The target is a DUF6415 family natural product biosynthesis protein from Streptomyces.

Target sequence: MTVTAERRLNAGAIRRDFLDGLNAMTDARAEELRESLTGHIQALAPEVRALMPYMEPRRRQQAEHYLTRAAETLELSAAVTPLTPMGRTHYLAVSARALLALYRFPGFPETD

Starting binder sequence: MKSSEKEFLERILELLKEVIQMYKKFLKYVKKEQKDGNGSKYTKEEIREAEEELKDAQAFYERIKRLL

Predicted complex (target, then binder):
């Protein structure tokens, strides 16, 4: 692996994009953010998967769940569905939010 | 609201609730470490960002829930 696989993840930019996606007021804006959020999820997913061996068992199970949801979200984004552009973008935004949380905070003890 | 749209919003709320719980547990852990006099492996900036994200996630959760 070379520099092309280096981490280019900007947590602030990812957060700004999913917040913008949740607040999009037009289908056109939602579509623009859908592409950006798709890219963020595609970048986050392998990073989260790489962290999973170092996670507490319950966190790792949660990460697997979130990765499954993210894959589902990407399939919905690519397919013809009855969902509105905003609905698809909202799901992508929440999925990106979940993956970013795991990426940022993977290693703390699970407690009640 | 369409039946399928309502179901989709409920999926969003479920995932968002999980994110909220993760941040609540994280912040509880960090505050306990500070109270016990232990150093945190997370910076003040990371903790502040988590607090902000929790507030934003909770606000969005309530907004979506009102649509149902």
């Amino acid at each position: 692996m070379t520099v092309t696989a280096e981490r280019r993840l900007n947590a602030g930019a990812i957060r700004r994009d999913f917040l913008d996606g949740l607040n999009a007021m037009t289908d056109a804006r939602a579509e623009e953010l859908r592409e950006s959020l798709t890219g963020h999820i595609q970048a986050l997913a392998p990073e989260v998967r790489a962290l999973m061996p170092y996670m507490e068992p319950r966190r790792r199970q949660q990460a697997e769940h979130y990765l499954t949801r993210a894959a589902e979200t990407l399939e919905l984004s690519a397919a013809v569905t009855p969902l509105t552009p905003m609905g698809r973008t909202h799901y992508l935004a929440v999925s990106a939010r979940a993956l970013l949380a795991l990426y940022r905070f993977p290693g703390f003890p699970e407690t009640d | 609201m369409k039946s399928s749209e309502k179901e989709f919003l409920e999926r969003i709320l479920e995932l968002l609730k999980e994110v909220i719980q993760m941040y609540k547990k994280f912040l509880k852990y960090v505050k306990k470490e500070q109270k016990d006099g232990n150093g945190s492996k997370y910076t003040k900036e990371e903790i502040r960002e988590a607090e902000e994200e929790l507030k934003d996630a909770q606000a969005f959760y309530e907004r979506i829930k009102r649509l149902l």

All structures here were modeled, so every effect on binding is a prediction, not a measurement.

## Mutant 1

Three binder mutations were combined: Arg11 to Ala, Leu16 to Lys and Tyr42 to His. Arg11 had formed a salt bridge with target Glu72, Leu16 had touched target Val94, and Tyr42 had met target Phe105 and the Gly107 backbone.

The mutant was predicted to bind much more weakly than the starting design, which remained the baseline. It could not be placed reliably on the target. Losing a salt bridge and putting a charge beside a valine were both plausible costs, but neither was tested alone.

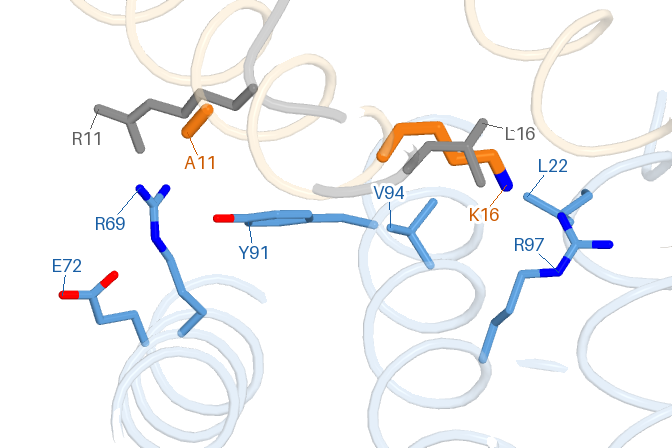
Leu16 to Lys and Arg11 to Ala near target Glu72 and Val94, with old side chains gray, new ones orange and target residues blue. In every panel, a dashed line is a polar contact in that particular model; the text counts only contacts that most of the models share.

## Mutant 2

Asp56, in the binder's second helix, was changed to Gln. Its carboxylate had paired with target Arg15.

Predicted affinity fell, and Asp56 was retained. The neutral glutamine only grazed target Leu19 and Arg97, and binder Glu52 also lost its salt bridge to Arg15. This arginine-bearing patch seemed to prefer a negative charge.

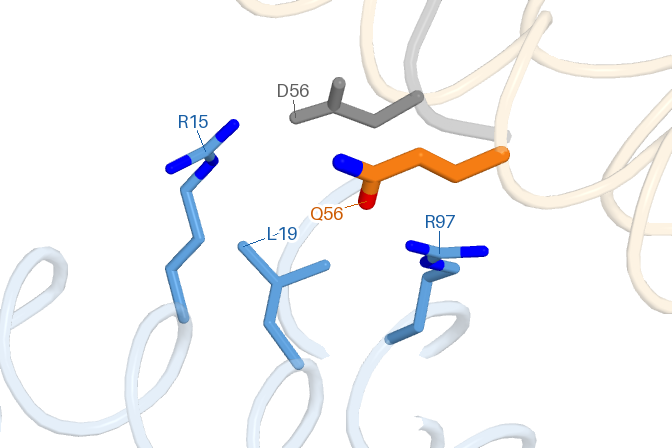
Asp56 to Gln, with target Arg15, Leu19 and Arg97.

## Mutant 3

In the binder's first helix, Tyr29 lay against target loop residues Phe108 and Pro109. It was mutated to Leu.

The mutation was computed to be unfavorable and was dropped. The model gave no dependable arrangement of the complex, but a branched aliphatic group may have covered these two rings less well than a flat aromatic one.

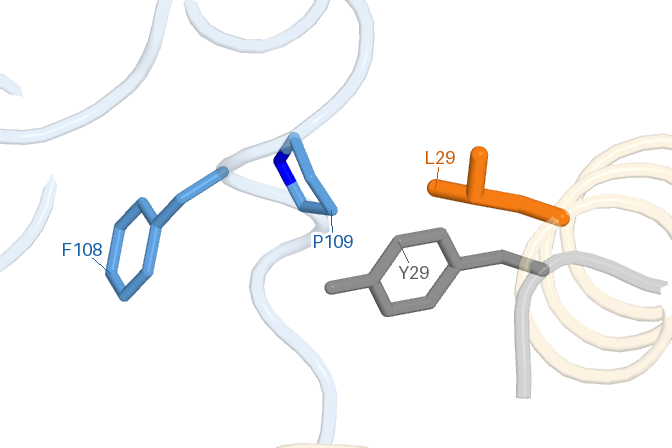
Tyr29 to Leu, with target Phe108 and Pro109.

## Mutant 4

Binder Met22 was changed to Phe. From the first helix, the methionine had contacted target Tyr66, Ala101 and Leu102.

Predicted affinity rose sharply, and this mutant became the baseline. The phenylalanine kept Ala101 and Leu102 and exchanged Tyr66 for target Arg59, Phe105 and Phe108. Binder Lys25 also gained a salt bridge to target Glu110. The broad, rigid ring probably filled this largely hydrophobic site better than the slender methionine, linking the target's helix to the loop beyond it.

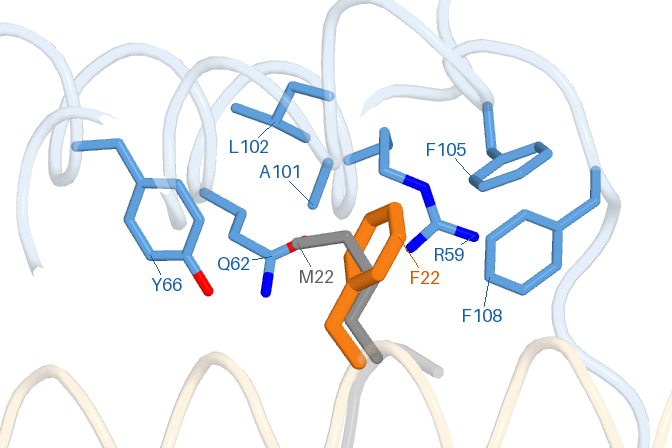
Met22 to Phe, with target Arg59, Tyr66, Ala101, Leu102, Phe105 and Phe108.

## Mutant 5

Lys41, a binder loop residue with no lasting target contact, was mutated to Met.

Predicted affinity was essentially unchanged, so the baseline stood. The methionine merely brushed target Gly107. A hydrophobic side chain apparently had little to gain with so little surface within reach.

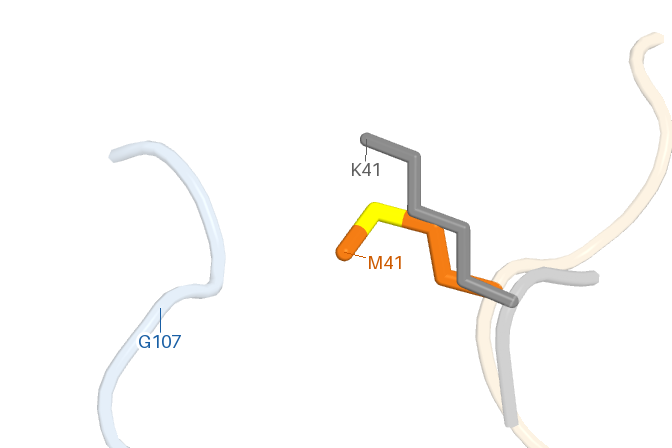
Lys41 to Met, with target Gly107.

## Mutant 6

Binder Tyr29 was changed to Phe, removing the hydroxyl from the ring that rested on target Phe108 and Pro109.

The mutation was computed to be neutral and was not adopted here. Phenylalanine maintained both contacts. Together with the leucine in mutant 3, this suggested that the aromatic ring mattered and the hydroxyl did not.

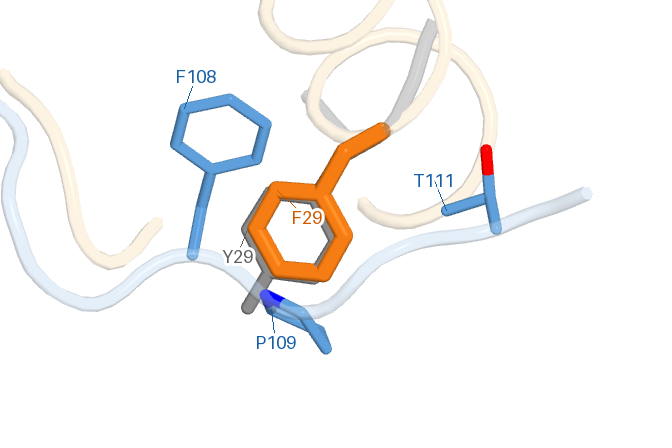
Tyr29 to Phe, with target Phe108, Pro109 and Thr111.

## Mutant 7

Binder Lys25 was shortened to Ser. The lysine had touched target Phe108 and paired with Glu110, while lying near the like-charged target Arg58.

The mutant was predicted to bind about as tightly as the baseline, which was kept. Serine still met Phe108 but gave up the salt bridge. That bridge may have been worth little, or relief from Arg58 may have offset its loss. Either way, it seemed an unlikely source of the gain in mutant 4.

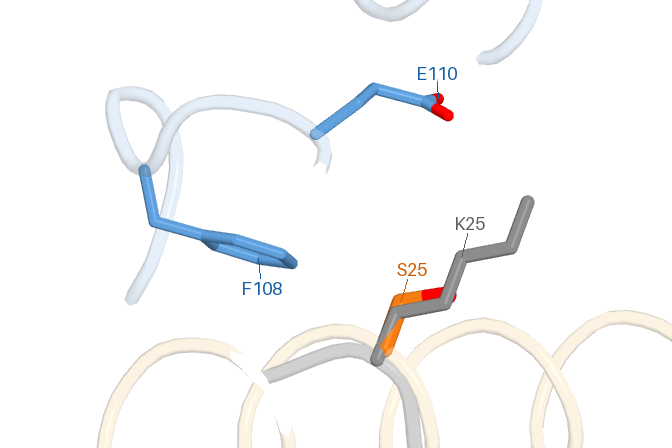
Lys25 to Ser, with target Phe108 and Glu110.

## Mutant 8

The binder mutations were Arg11 to Phe, Leu16 to Val and Phe60 to Lys. Arg11 had made a salt bridge with target Glu72 and a backbone hydrogen bond with Arg69. Leu16 had touched target Val94, and Phe60 had nestled against target Leu22, His90 and Val94.

The combination was computed to be strongly unfavorable and was discarded. Phe11 lay against target Arg69 and Tyr91 without either polar interaction, Val16 still reached Val94, and Lys60 kept only Leu22. The missing salt bridge and the charge on a hydrophobic patch were likely liabilities, though their effects could not be separated.

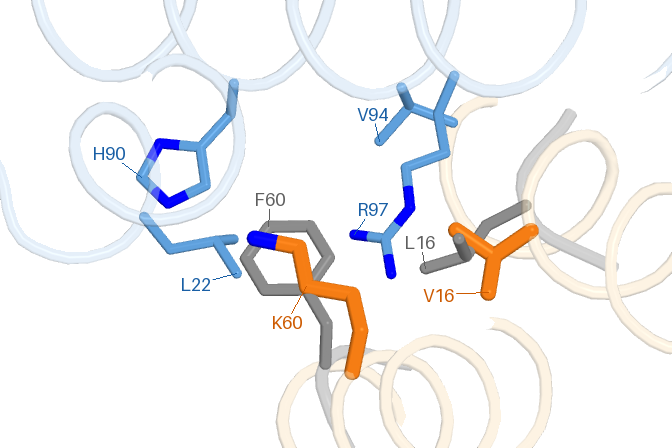
Phe60 to Lys and Leu16 to Val, with target Leu22, His90, Val94 and Arg97.

## Mutant 9

The binder's second helix received Ala57 to Gln, Phe60 to Trp and Arg63 to Met. Ala57 had scarcely reached target Arg97, Phe60 had contacted target Leu22, His90 and Val94, and Arg63 had hydrogen-bonded to target Asn23 and the Leu22 backbone.

Predicted affinity fell, leaving the baseline in place. Gln57 leaned on Arg97, but Met63 made no stable contact, and Trp60 met Leu22 and Asn23 while losing His90 and Val94. The larger ring may have fitted poorly, although any of the mutations could have contributed.

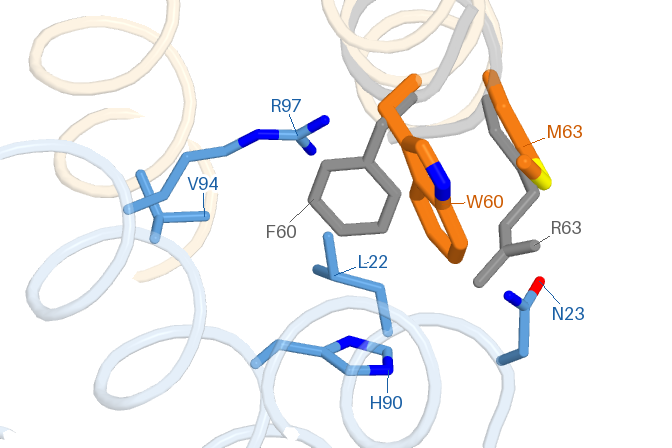
Phe60 to Trp and Arg63 to Met, with target Leu22, Asn23, His90 and Val94.

## Mutant 10

Binder Asp56, which paired with target Arg15 and touched target Leu19, was lengthened to Glu.

Predicted affinity held steady, and the baseline kept its aspartate. Glutamate preserved both interactions. Since the similarly sized but neutral glutamine had been unfavorable in mutant 2, charge appeared to matter more than length here.

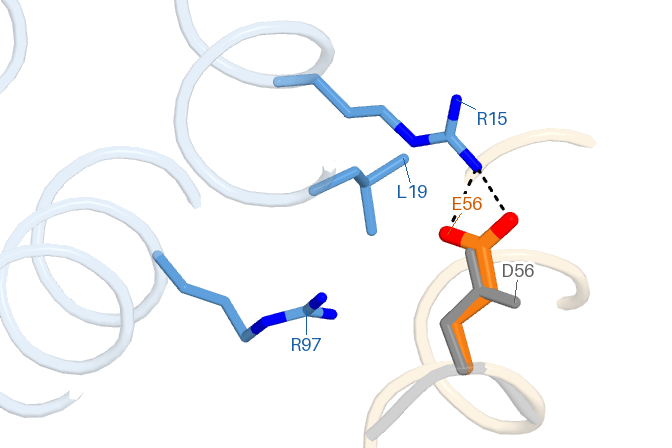
Asp56 to Glu, with target Arg15, Leu19 and Arg97.

## Mutant 11

This mutant combined binder Phe8 to Trp, Glu18 to Arg and Tyr42 to Phe. Phe8 had contacted target Leu76, Leu83 and Tyr91. Glu18 had hydrogen-bonded to target His65 and lain along Tyr66, and Tyr42 had touched target Phe105.

Together the mutations were computed to be neutral, and none was carried forward. Each new side chain kept its predecessor's partners, and Phe42 added target Phe108. Arg18 preserved the His65 hydrogen bond despite the reversed charge. These positions seemed tolerant, although opposing effects could have canceled.

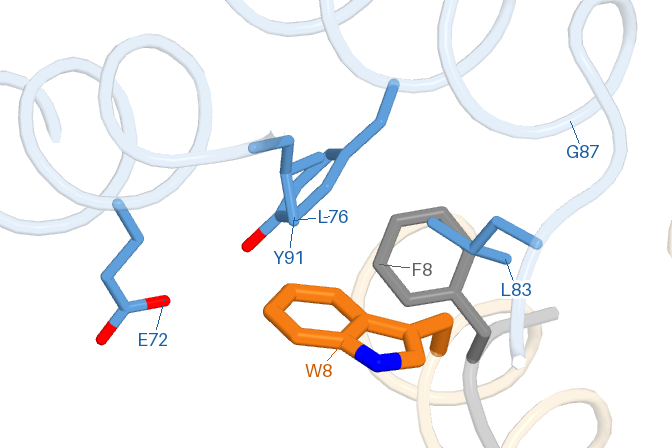
Phe8 to Trp, with target Leu76, Leu83, Gly87 and Tyr91.

## Mutant 12

Binder Tyr23 was changed to Ala, Lys25 to Asn and Glu46 to Trp. Tyr23 had covered target Ala101 and Phe105, Lys25 had met target Phe108 and Glu110, and Glu46 had also rested against Phe105.

Predicted affinity fell steeply, and the mutant was set aside. No trustworthy binding geometry emerged. Because position 25 had tolerated serine, suspicion fell mainly on the lost ring at 23 or the added bulk at 46, both beside Phe105.

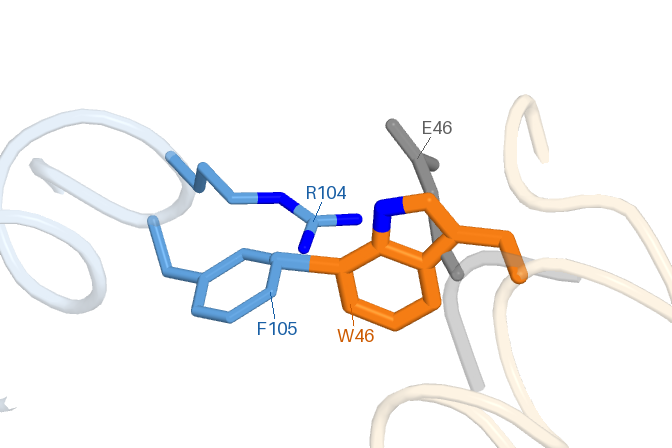
Glu46 to Trp, with target Arg104 and Phe105.

## Mutant 13

The next binder mutations were Tyr42 to Leu, Glu53 to Trp and Phe60 to Val. Tyr42 had touched target Phe105. Glu53 had bridged target Arg15 and Arg97 beside target Phe18, and Phe60 had contacted target Leu22, His90 and Val94.

This mutant was predicted to bind far more weakly, so the baseline was unchanged. Its position on the target was uncertain. Removing the acid between two arginines could have been costly, as could replacing either aromatic ring with a smaller group.

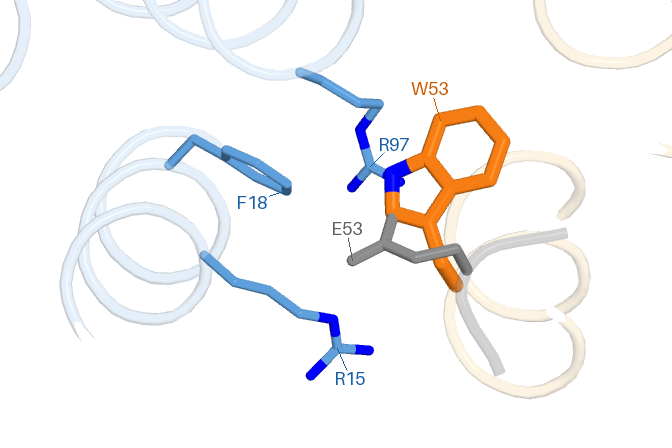
Glu53 to Trp, laid onto the earlier design's pose, with target Arg15, Phe18 and Arg97.

## Mutant 14

The binder's first helix received Glu14 to Arg, Phe22 to Leu and Phe26 to Trp. Glu14 had only skimmed target Arg69. Phe22 had sat among target Arg59, Ala101, Leu102, Phe105 and Phe108, the last two shared with Phe26.

The set was computed to be highly unfavorable and was not kept. Arg14 found no consistent partner, Trp26 retained both phenylalanines, and Leu22 lost Phe105, as did binder Tyr42 and Glu46. This agreed with the value of a ring at 22 seen in mutant 4, without isolating it as the cause.

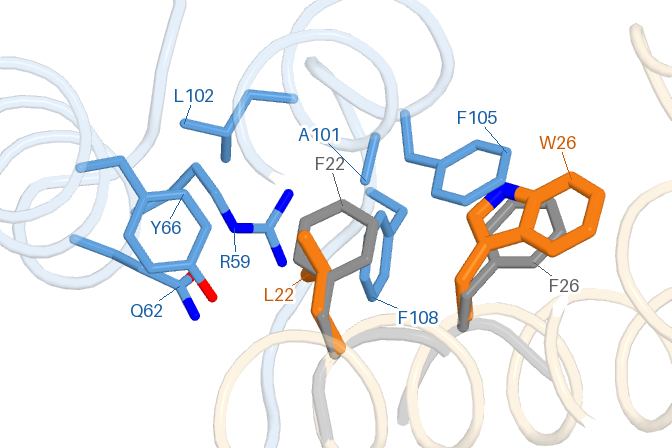
Phe22 to Leu and Phe26 to Trp, with target Arg59, Ala101, Leu102, Phe105 and Phe108.

## Mutant 15

Binder Arg63, which hydrogen-bonded to target Asn23 and the backbone of target Leu22, was mutated to Phe.

Predicted affinity stayed about level, and Arg63 was retained. The ring settled against target Leu22 and His90, and binder Ile64 also reached His90. Nonpolar contact may have compensated for the hydrogen bonds, whereas the methionine in mutant 9 had supplied neither.

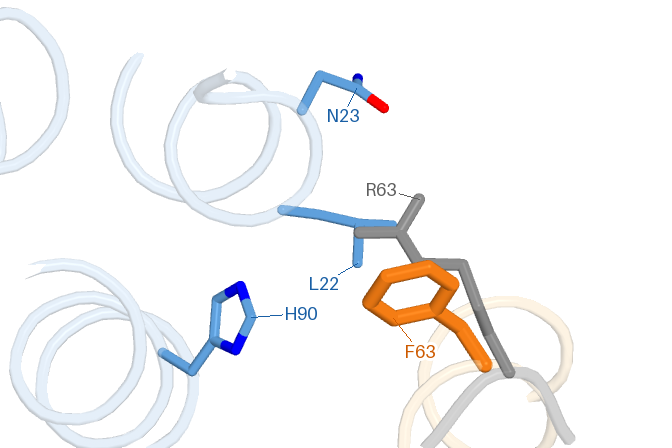
Arg63 to Phe, with target Leu22, Asn23 and His90.

## Mutant 16

Binder Phe8 was changed to Leu, Val19 to Thr and Tyr29 to Phe. Phe8 had touched target Leu76, Leu83 and Tyr91, Val19 had contacted target Arg97 and Ala98, and Tyr29 had rested on target Phe108 and Pro109.

The mutant was predicted to bind more tightly and became the baseline. Leu8 exchanged Leu76 for target Gly87, Thr19 kept only Arg97, and Phe29 held its contacts. Binder Arg11 also gained contact with target Tyr91. Since Tyr29 to Phe alone had been neutral, the benefit probably involved position 8, position 19 or both, but the contacts did not clearly explain it.

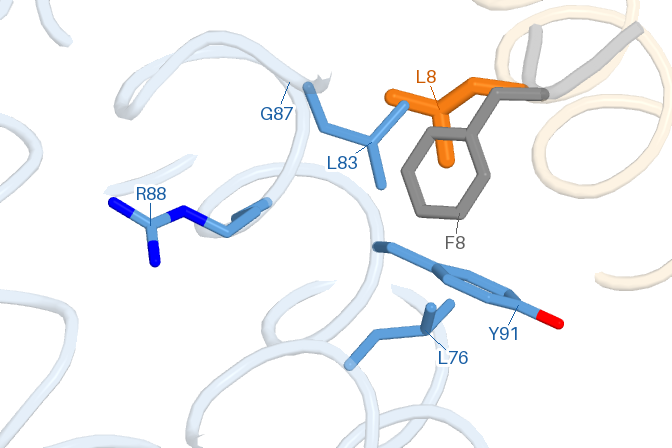
Phe8 to Leu, with target Leu76, Leu83, Gly87 and Tyr91.

## What the predictions favored

Mutant 16 was the best design overall, carrying Phe8 to Leu, Val19 to Thr, Met22 to Phe and Tyr29 to Phe. Its interface was modeled with confidence, and it was predicted to bind much more tightly than the starting design.

Final binder sequence: MKSSEKELLERILELLKETIQFYKKFLKFVKKEQKDGNGSKYTKEEIREAEEELKDAQAFYERIKRLL

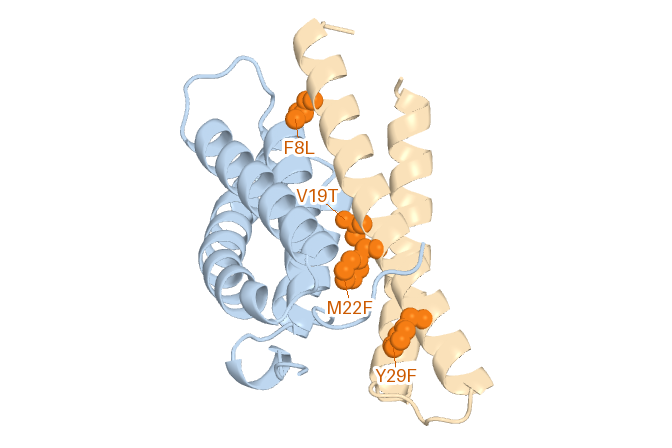
The final complex, with the target pale blue, the binder pale orange and side chains that differ from the start as orange spheres.

The predictions most clearly favored aromatic binder side chains against the target surface from Ala101 to Pro109: Phe at 22 and either Phe or Tyr at 29, with Tyr23 and Phe26 alongside. Binder Leu8, Ile12, Leu15 and Leu16 provided hydrophobic cover around target Tyr91 and Val94. Target Arg15 favored Asp or Glu at binder position 56, and binder Arg11, Glu49 and Glu53 supplied further salt bridges. Binder positions 25, 41 and 63 tolerated the single mutations tried.

The clearest things to avoid were a neutral amide at binder position 56 and leucine in place of the ring at 29. Replacing binder Arg11, Tyr23, Glu53 or Phe60 also accompanied weaker predicted binding, though only in combined mutants, so the case for preserving each was less certain.